A nanobody against a Flavobacteriaceae SnoaL-like protein

A tryptophan, next to a phenylalanine in a loop, was the landmark of this site on a SnoaL-like domain-containing protein from Flavobacteriaceae. All structures and binding effects described here were predicted by computation, and none was measured.

Target sequence: MKSATDFVTAFNNFDWTTFRASFTDDATIFYPFWNQAGRMQGKSELKTIWLTIFPEFVDTKNTRKLKINPKDINIQLYPQTAIVTFHLGNGVERLSRRTLVMVKENENWKIAHLHASSVSENKK

Starting nanobody: QVQLVESGGGVVQPGRSLRLSCAASGSLDNIFEIGWYRQAPGKQRELVASIVIFLEDYNYADSVKGRFTISRDNSKNTMYLQMNSLKPEDTAVYYCYALKLIPRGRPSLERYIYWGQGTQVTVSS

A model of the two together, with the target as the first chain:
Amino acid sequence: MKSATDFVTAFNNFDWTTFRASFTDDATIFYPFWNQAGRMQGKSELKTIWLTIFPEFVDTKNTRKLKINPKDINIQLYPQTAIVTFHLGNGVERLSRRTLVMVKENENWKIAHLHASSVSENKK
Amino acid sequence: QVQLVESGGGVVQPGRSLRLSCAASGSLDNIFEIGWYRQAPGKQRELVASIVIFLEDYNYADSVKGRFTISRDNSKNTMYLQMNSLKPEDTAVYYCYALKLIPRGRPSLERYIYWGQGTQVTVSS
Repeated sequence: MKSATDFVTAFNNFDWTTFRASFTDDATIFYPFWNQAGRMQGKSELKTIWLTIFPEFVDTKNTRKLKINPKDINIQLYPQTAIVTFHLGNGVERLSRRTLVMVKENENWKIAHLHASSVSENKK
Repeated sequence: QVQLVESGGGVVQPGRSLRLSCAASGSLDNIFEIGWYRQAPGKQRELVASIVIFLEDYNYADSVKGRFTISRDNSKNTMYLQMNSLKPEDTAVYYCYALKLIPRGRPSLERYIYWGQGTQVTVSS
């Protein structure tokens, strides 16, 4: 719970050091806005892609903050692995889903895989 | 290749409402953020409201919180700014914008911002 909270807090504050440290060196990511199909692989690709999308992470004059608010958090805990799932949004017009596969490295939980997807709800 | 066209501006009395529209056309894939800026005479352009689409992150300037609402209709490729309880301080040219990611060969991306031409909102007695 604390490690997942720290990751979201780092993202909301554009704290690159804490955000990057939340991932394993070989972490992989699927993200829905990536037009080129495929998996982000490793911290080098994470840096290149994330800093292009959110240059605020390295802008020393930045005052912008995000308000990412995970809802319906569920944790499946195993001895060296955890699966953390949650959603973003209100579930009426759009639901964004997230899965974190976390592993324990030297007393620290790190994200080995992040999957993001979205589902639109039918209107009435 | 994104074109944005604002509409709905005008002259209104304080306390009234306006609804701005921003119609988008062209290549609309990979737009990750949309929103509104405004610029009053002699002032810098300021953010009014934004949506970071894949984070479900809605943000409003403090001066418009509770009075303005950003929304979108994906079936019409149109976003809206509902402006209620208008004040003379809201007088400005309002610009819609869209941020798009353009792939340049894995893992390279380019970040582009597209602007509309603006629509005037004037709030006066």

Numbering ran sequentially along each chain, without an antibody scheme. The tryptophan was target W34. The binder's CDR2 placed F54 and L55 among hydrophobic target residues, while CDR3 lay along the helical stretch from target E45 to P55. Substitutions always refer to the binder, and each design was compared with the parent sequence, the best one up to that point.

Design 1 carried F54R/L101R/P107S, and the predicted interaction was severely undermined. No reliable complex emerged. Binder F54 had rested against target Y31, F33 and F54, L101 against target F33 and I53, and P107 against the helix. Putting charged or polar groups at all these greasy contacts probably cost too much.

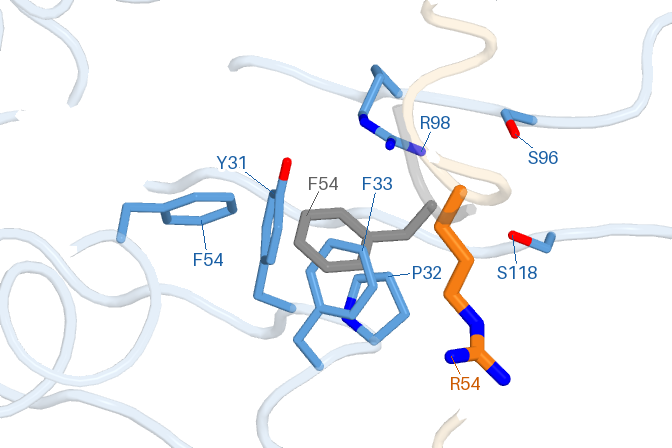
F54R near target Y31, F33, F54 and R98, with the old side chain gray, the new one orange and target residues blue. Throughout, dashed lines are the polar contacts of just the one model drawn; the text follows the consensus of the predictions, so the two can differ.

For design 2, E33Q/R111H, the computed verdict was an impaired binder. Neutral Q33 gave up the salt bridge to target R64. The shorter H111 still reached target T52 but lost P55 and the hydrogen bond to the I53 backbone. The nanobody also moved, gaining CDR1 contacts with target W34 while losing some in CDR2.

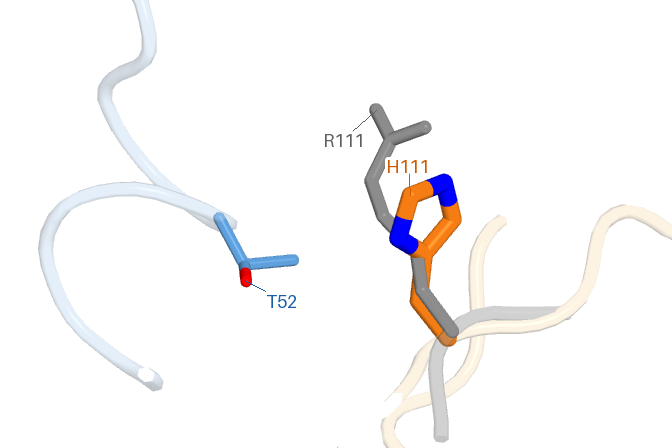
R111H beside target T52, with the old binder laid onto the new pose.

Design 3, with E56K/L101H/R106S, was predicted to fall far short of the parent sequence. Its placement was uncertain. Binder E56 had paired with target R94, which a lysine would tend to repel. Histidine made the L101 contact more polar, and serine could not replace the R106 salt bridge to target E45.

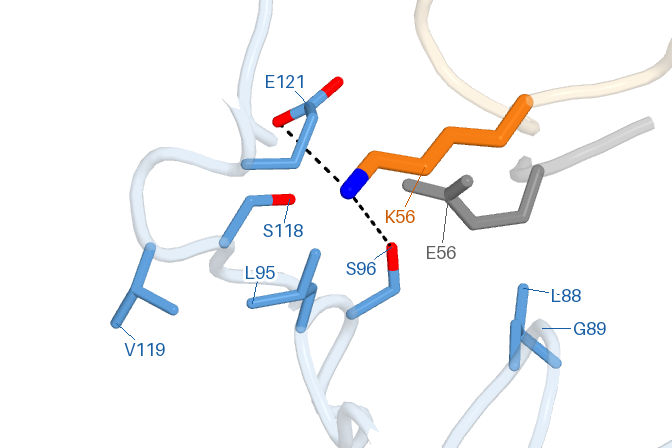
E56K near target L88, G89 and S96.

With N30S/E56S/R106A in design 4, the modelled interaction was weakened. S30 traded target N35 for W34, including a hydrogen bond to its backbone. S56 kept target L88 but lost R94, G89 and S96, and A106 made no lasting contact. The lost salt bridges plausibly outweighed the gain in CDR1.

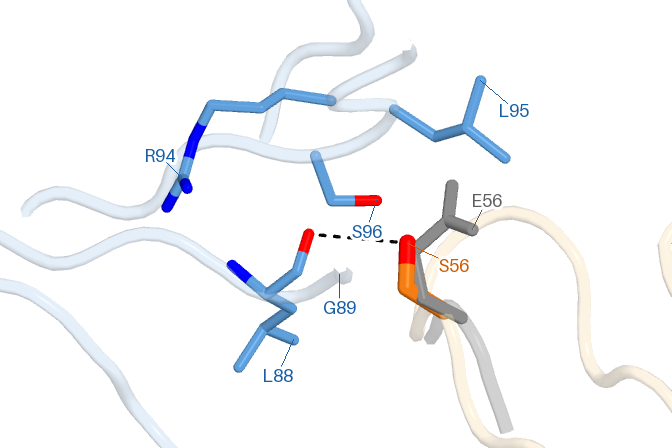
E56S near target L88, R94 and S96.

Design 5, E56D/Y58R/P103E, came out as a poorer binder in the prediction. R58 formed a backbone hydrogen bond to target K67, and E103 engaged target W34, N35 and Q36. D56, however, touched only target G89. Aspartate kept the charge but was apparently too short to reach target R94.

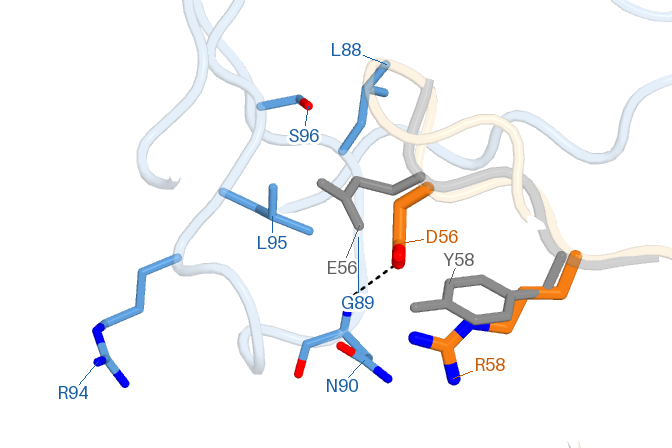
E56D/Y58R with target L88, G89, R94 and S96.

Design 6, with S50A/R106F, was predicted to outbind the parent sequence. Position 50 only grazed target R64 before and after. F106 gave up the salt bridge to target E45 and spread across W34, Q36, G38, R39 and M40, while binder F54 gained target R98 and A116. Burying a flat ring against this loop was the likelier source of the gain, though it was not tested alone. This design became the parent sequence.

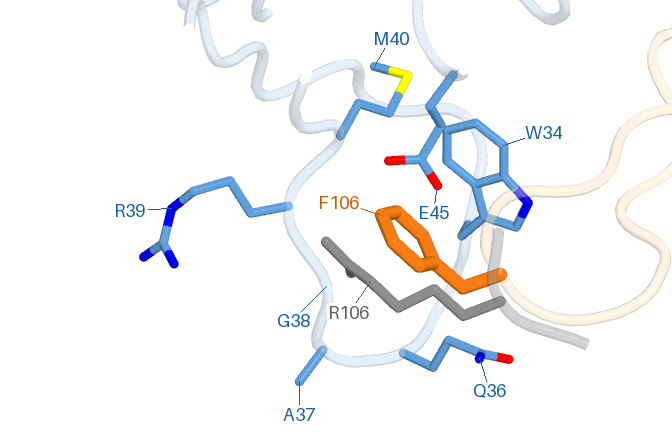
R106F among target W34, Q36, G38, R39, M40 and E45, with the old binder laid onto the new pose.

In design 7, P103K/F106V/P107F undermined the predicted interaction. K103 touched target W34 as proline had, but neither V106 nor F107 held a steady contact. Valine was probably too small to cover the loop, and a ring one position along did not take over the job.

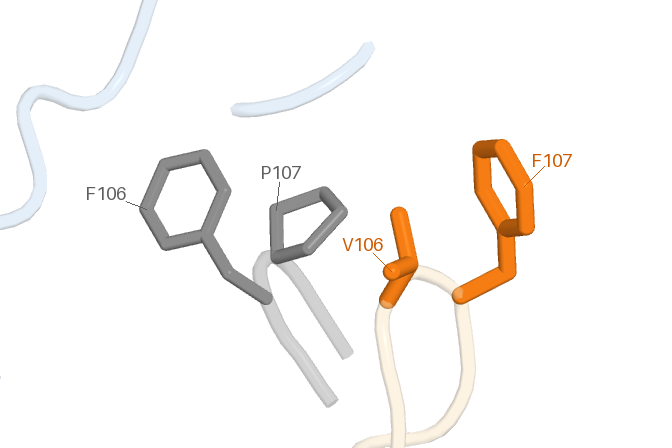
F106V/P107F, with the old binder laid onto the new pose and no target residue close enough to draw.

The computed verdict on design 8, G105D/R111D, was a badly impaired binder. It found no dependable position on the target. G105 had only brushed target W34 and Q36, but glycine may have allowed a turn that aspartate disfavored. D111 replaced the long side chain that had lain over target T52 and P55.

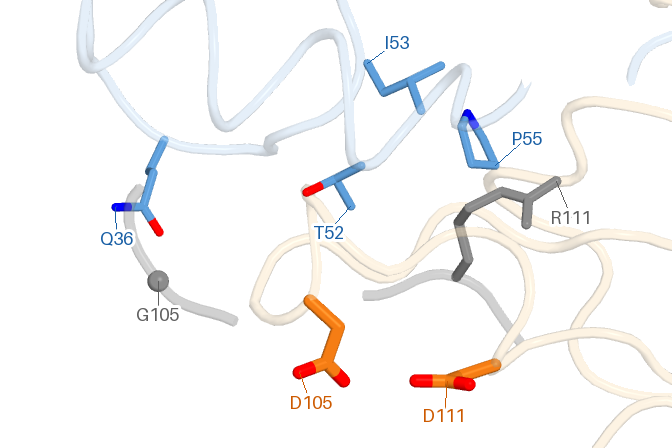
G105D/R111D near target Q36, T52, I53 and P55, with the variant laid onto the earlier design's pose.

Design 9, with F32R/D57E/S108L, roughly matched the parent sequence in predicted binding. R32 kept target I53 and F54, hydrogen-bonded to the I53 backbone and paired with target E56, but sat near the like charge of target R64. E57 reproduced the contacts with target L66 and K67, while L108 lost a backbone hydrogen bond to target W34. Gains and losses seemed to cancel, and the parent was kept.

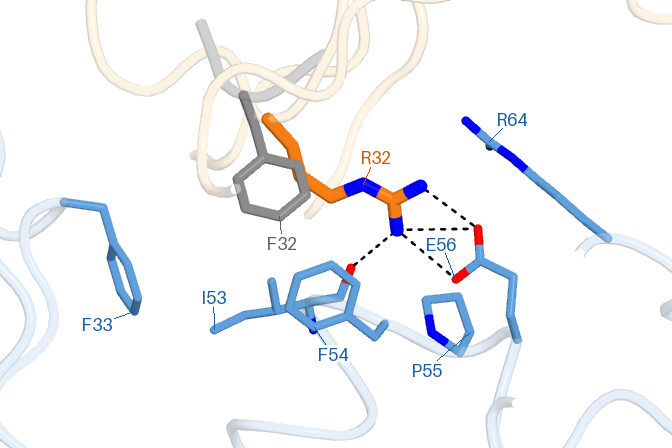
F32R near target I53, F54, E56 and R64.

With P107Y/L109I in design 10, the modelled interaction was greatly weakened. Y107 added a hydrogen bond to target E45, but I109 left target F33 and W34, touching T52 and I53. Binder P103 also lost target W34, and F106 lost target R39. Replacing a rigid proline and introducing a beta-branched residue may have reshaped CDR3.

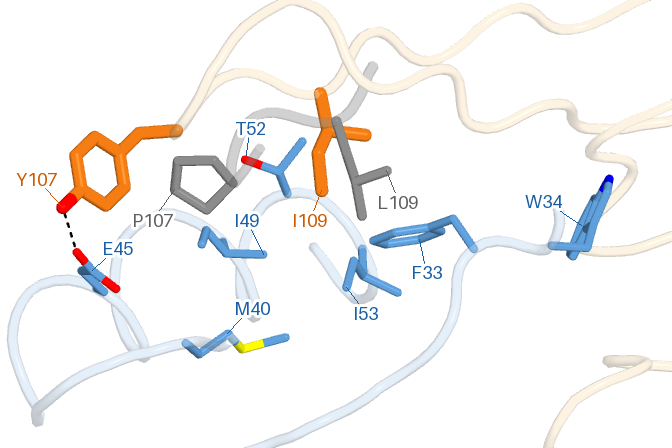
P107Y/L109I with target F33, W34, E45, T52 and I53.

Design 11, F54Y/F106L, was a poorer binder by prediction. Y54 kept its backbone hydrogen bond to target R98 but lost its close fit against Y31, R98 and A116, suggesting that the hydroxyl was hard to accommodate. L106 covered less of the loop than phenylalanine, missing target Q36 and M40.

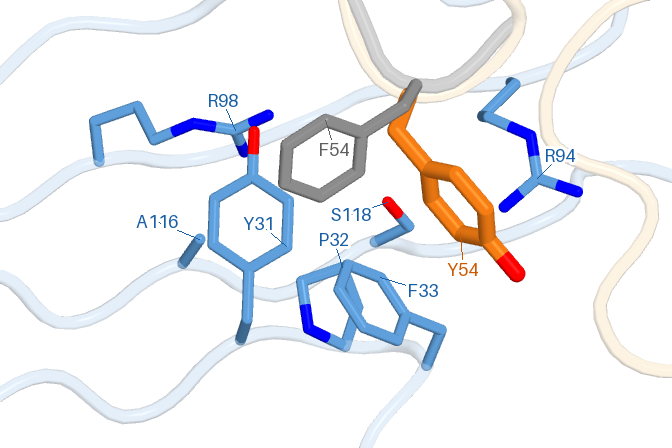
F54Y near target Y31, F33, R98 and A116.

Design 12, with A50Q/S108T/L109H, was predicted to bind better than the parent sequence. Q50 was long enough to hydrogen-bond to target R64. T108 lost the backbone bond to target W34, and H109 made only glancing contacts where leucine had leaned on target F33, W34 and I53. Elsewhere, binder V52 and F54 gained target F54, and F106 gained target I49. The new hydrogen bond and this repacking may have outweighed the losses, but no single substitution could be credited. This design became the parent sequence.

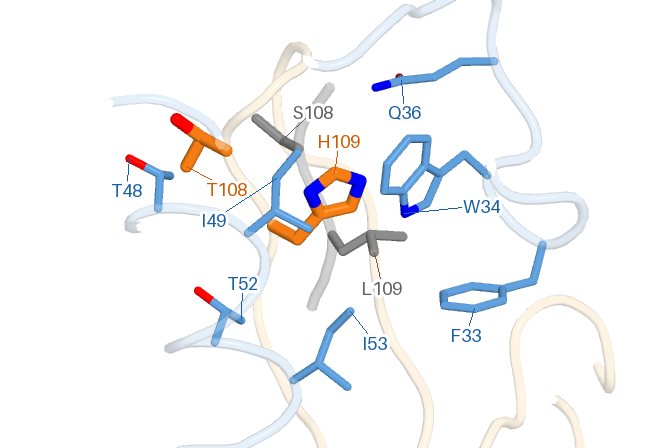
S108T/L109H near target F33, W34, T48 and I53.

In design 13, F106R/P107H/H109L sharply undermined the computed interaction. R106 recovered the salt bridge to target E45 but abandoned the W34 loop. H107 kept target E45 without I49, and L109 met target T52 and I53. As in design 6, the ring seemed worth more than the ion pair.

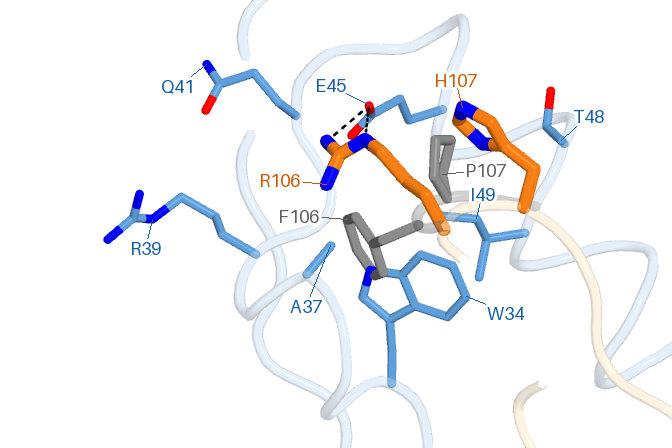
F106R/P107H with target W34, R39, E45 and I49.

For design 14, F54K/Y58L/P107G, the prediction was a much poorer binder. No trustworthy complex formed. Lysine put a charge where binder F54 had sat among target aromatics, and leucine lacked the hydroxyl of Y58, which had hydrogen-bonded to target R94. Glycine removed both the stiffness of P107 and its side chain against the helix.

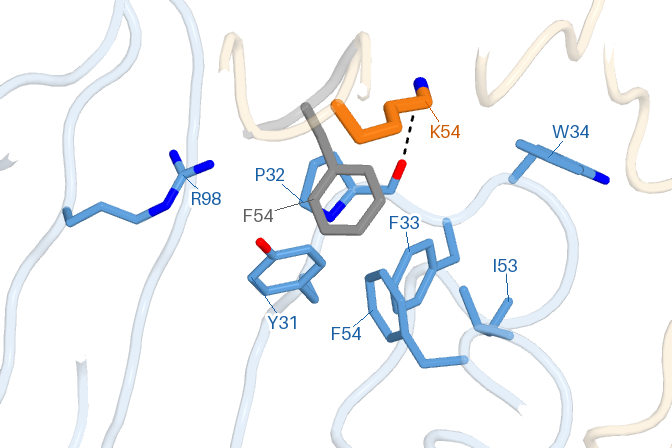
F54K among target Y31, F33, I53 and F54.

Design 15, with D57Q/F106Y, was expected to bind far more weakly than the parent sequence. Q57 kept the hydrogen bond to the target K67 backbone but lost L66. Y106 left the W34 loop for target E45, the nanobody repositioned, and binder E33 lost its salt bridge to target R64. The loop may have had no room for the added hydroxyl.

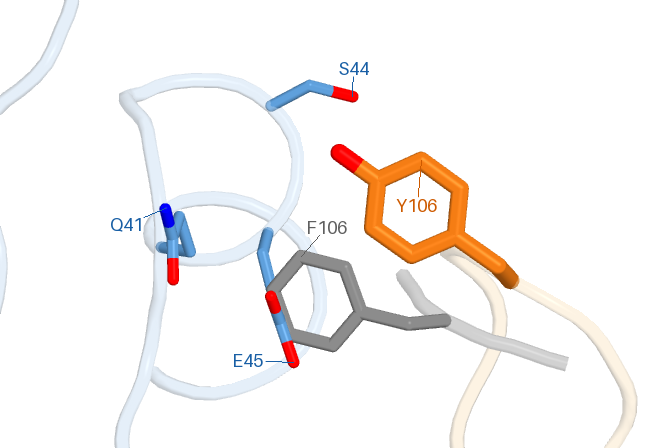
F106Y near target Q41, S44 and E45, with the old binder laid onto the new pose.

With Y58R/P107M/R111D in design 16, the predicted interaction was severely weakened. The binding mode was unresolved. R58 set a positive charge where tyrosine had touched target R94, methionine replaced the proline against target E45 and I49, and D111 again removed the arginine. Any of these could have contributed.

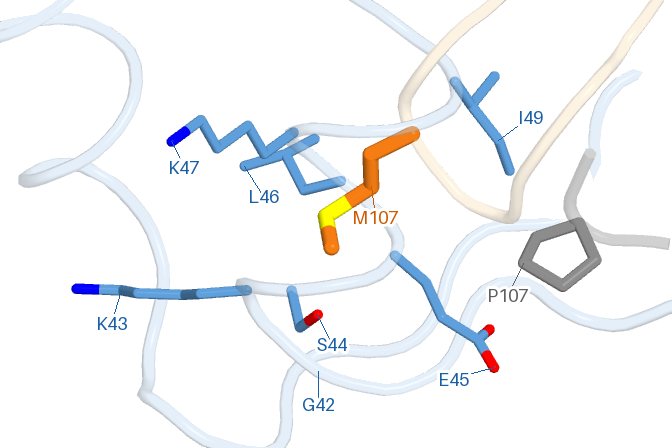
P107M near target E45, L46 and I49, with the variant laid onto the earlier design's pose.

Design 17, L55R/H109W/R111E, was computed to be a badly impaired binder. It could not be placed reliably. L55 had nestled against target F11 and I68, an unpromising setting for arginine. Tryptophan added bulk near target W34, and E111 reversed the charge of the residue that had bonded to the target I53 backbone.

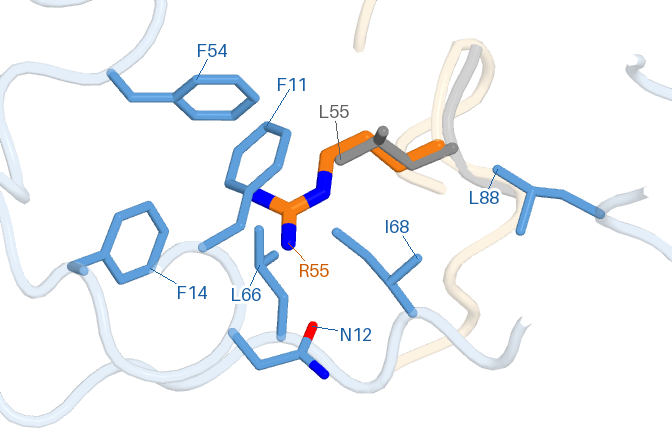
L55R near target F11, L66 and I68, with the variant laid onto the earlier design's pose.

Design 12 was the best overall, differing from the start by S50Q/R106F/S108T/L109H. Its interface was confidently modelled, and its predicted binding was far better than that of the starting nanobody.

Final sequence: QVQLVESGGGVVQPGRSLRLSCAASGSLDNIFEIGWYRQAPGKQRELVAQIVIFLEDYNYADSVKGRFTISRDNSKNTMYLQMNSLKPEDTAVYYCYALKLIPRGFPTHERYIYWGQGTQVTVSS

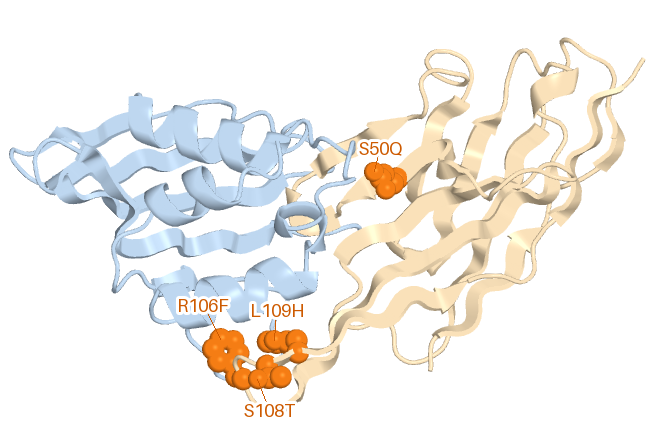
The final complex, with the target pale blue, the binder pale orange and the side chains that differ from the start as orange spheres.

Because substitutions came in groups, the preferences at single positions remained inferences. The predictions favored a hydrophobic core to the interface: binder F54 against target Y31, F33 and F54, L55 against target F11 and I68, L101 against target F33 and I53, and F106 across the target loop from W34 to M40. Phenylalanine fared best at both 54 and 106, where even designs with tyrosine did worse.

Around that core, the predictions favored polar side chains with enough reach: binder E56 and Y58 for target R94, E33 and Q50 for target R64, and R111 for the backbone of target I53. Binder positions 32, 57, 108 and 109 accepted some changes. They disfavored positive charges at 54, 55 and 101, shortening or reversing the acid at 56, acids at 111, and replacing P107, which was lost only in designs predicted to bind worse.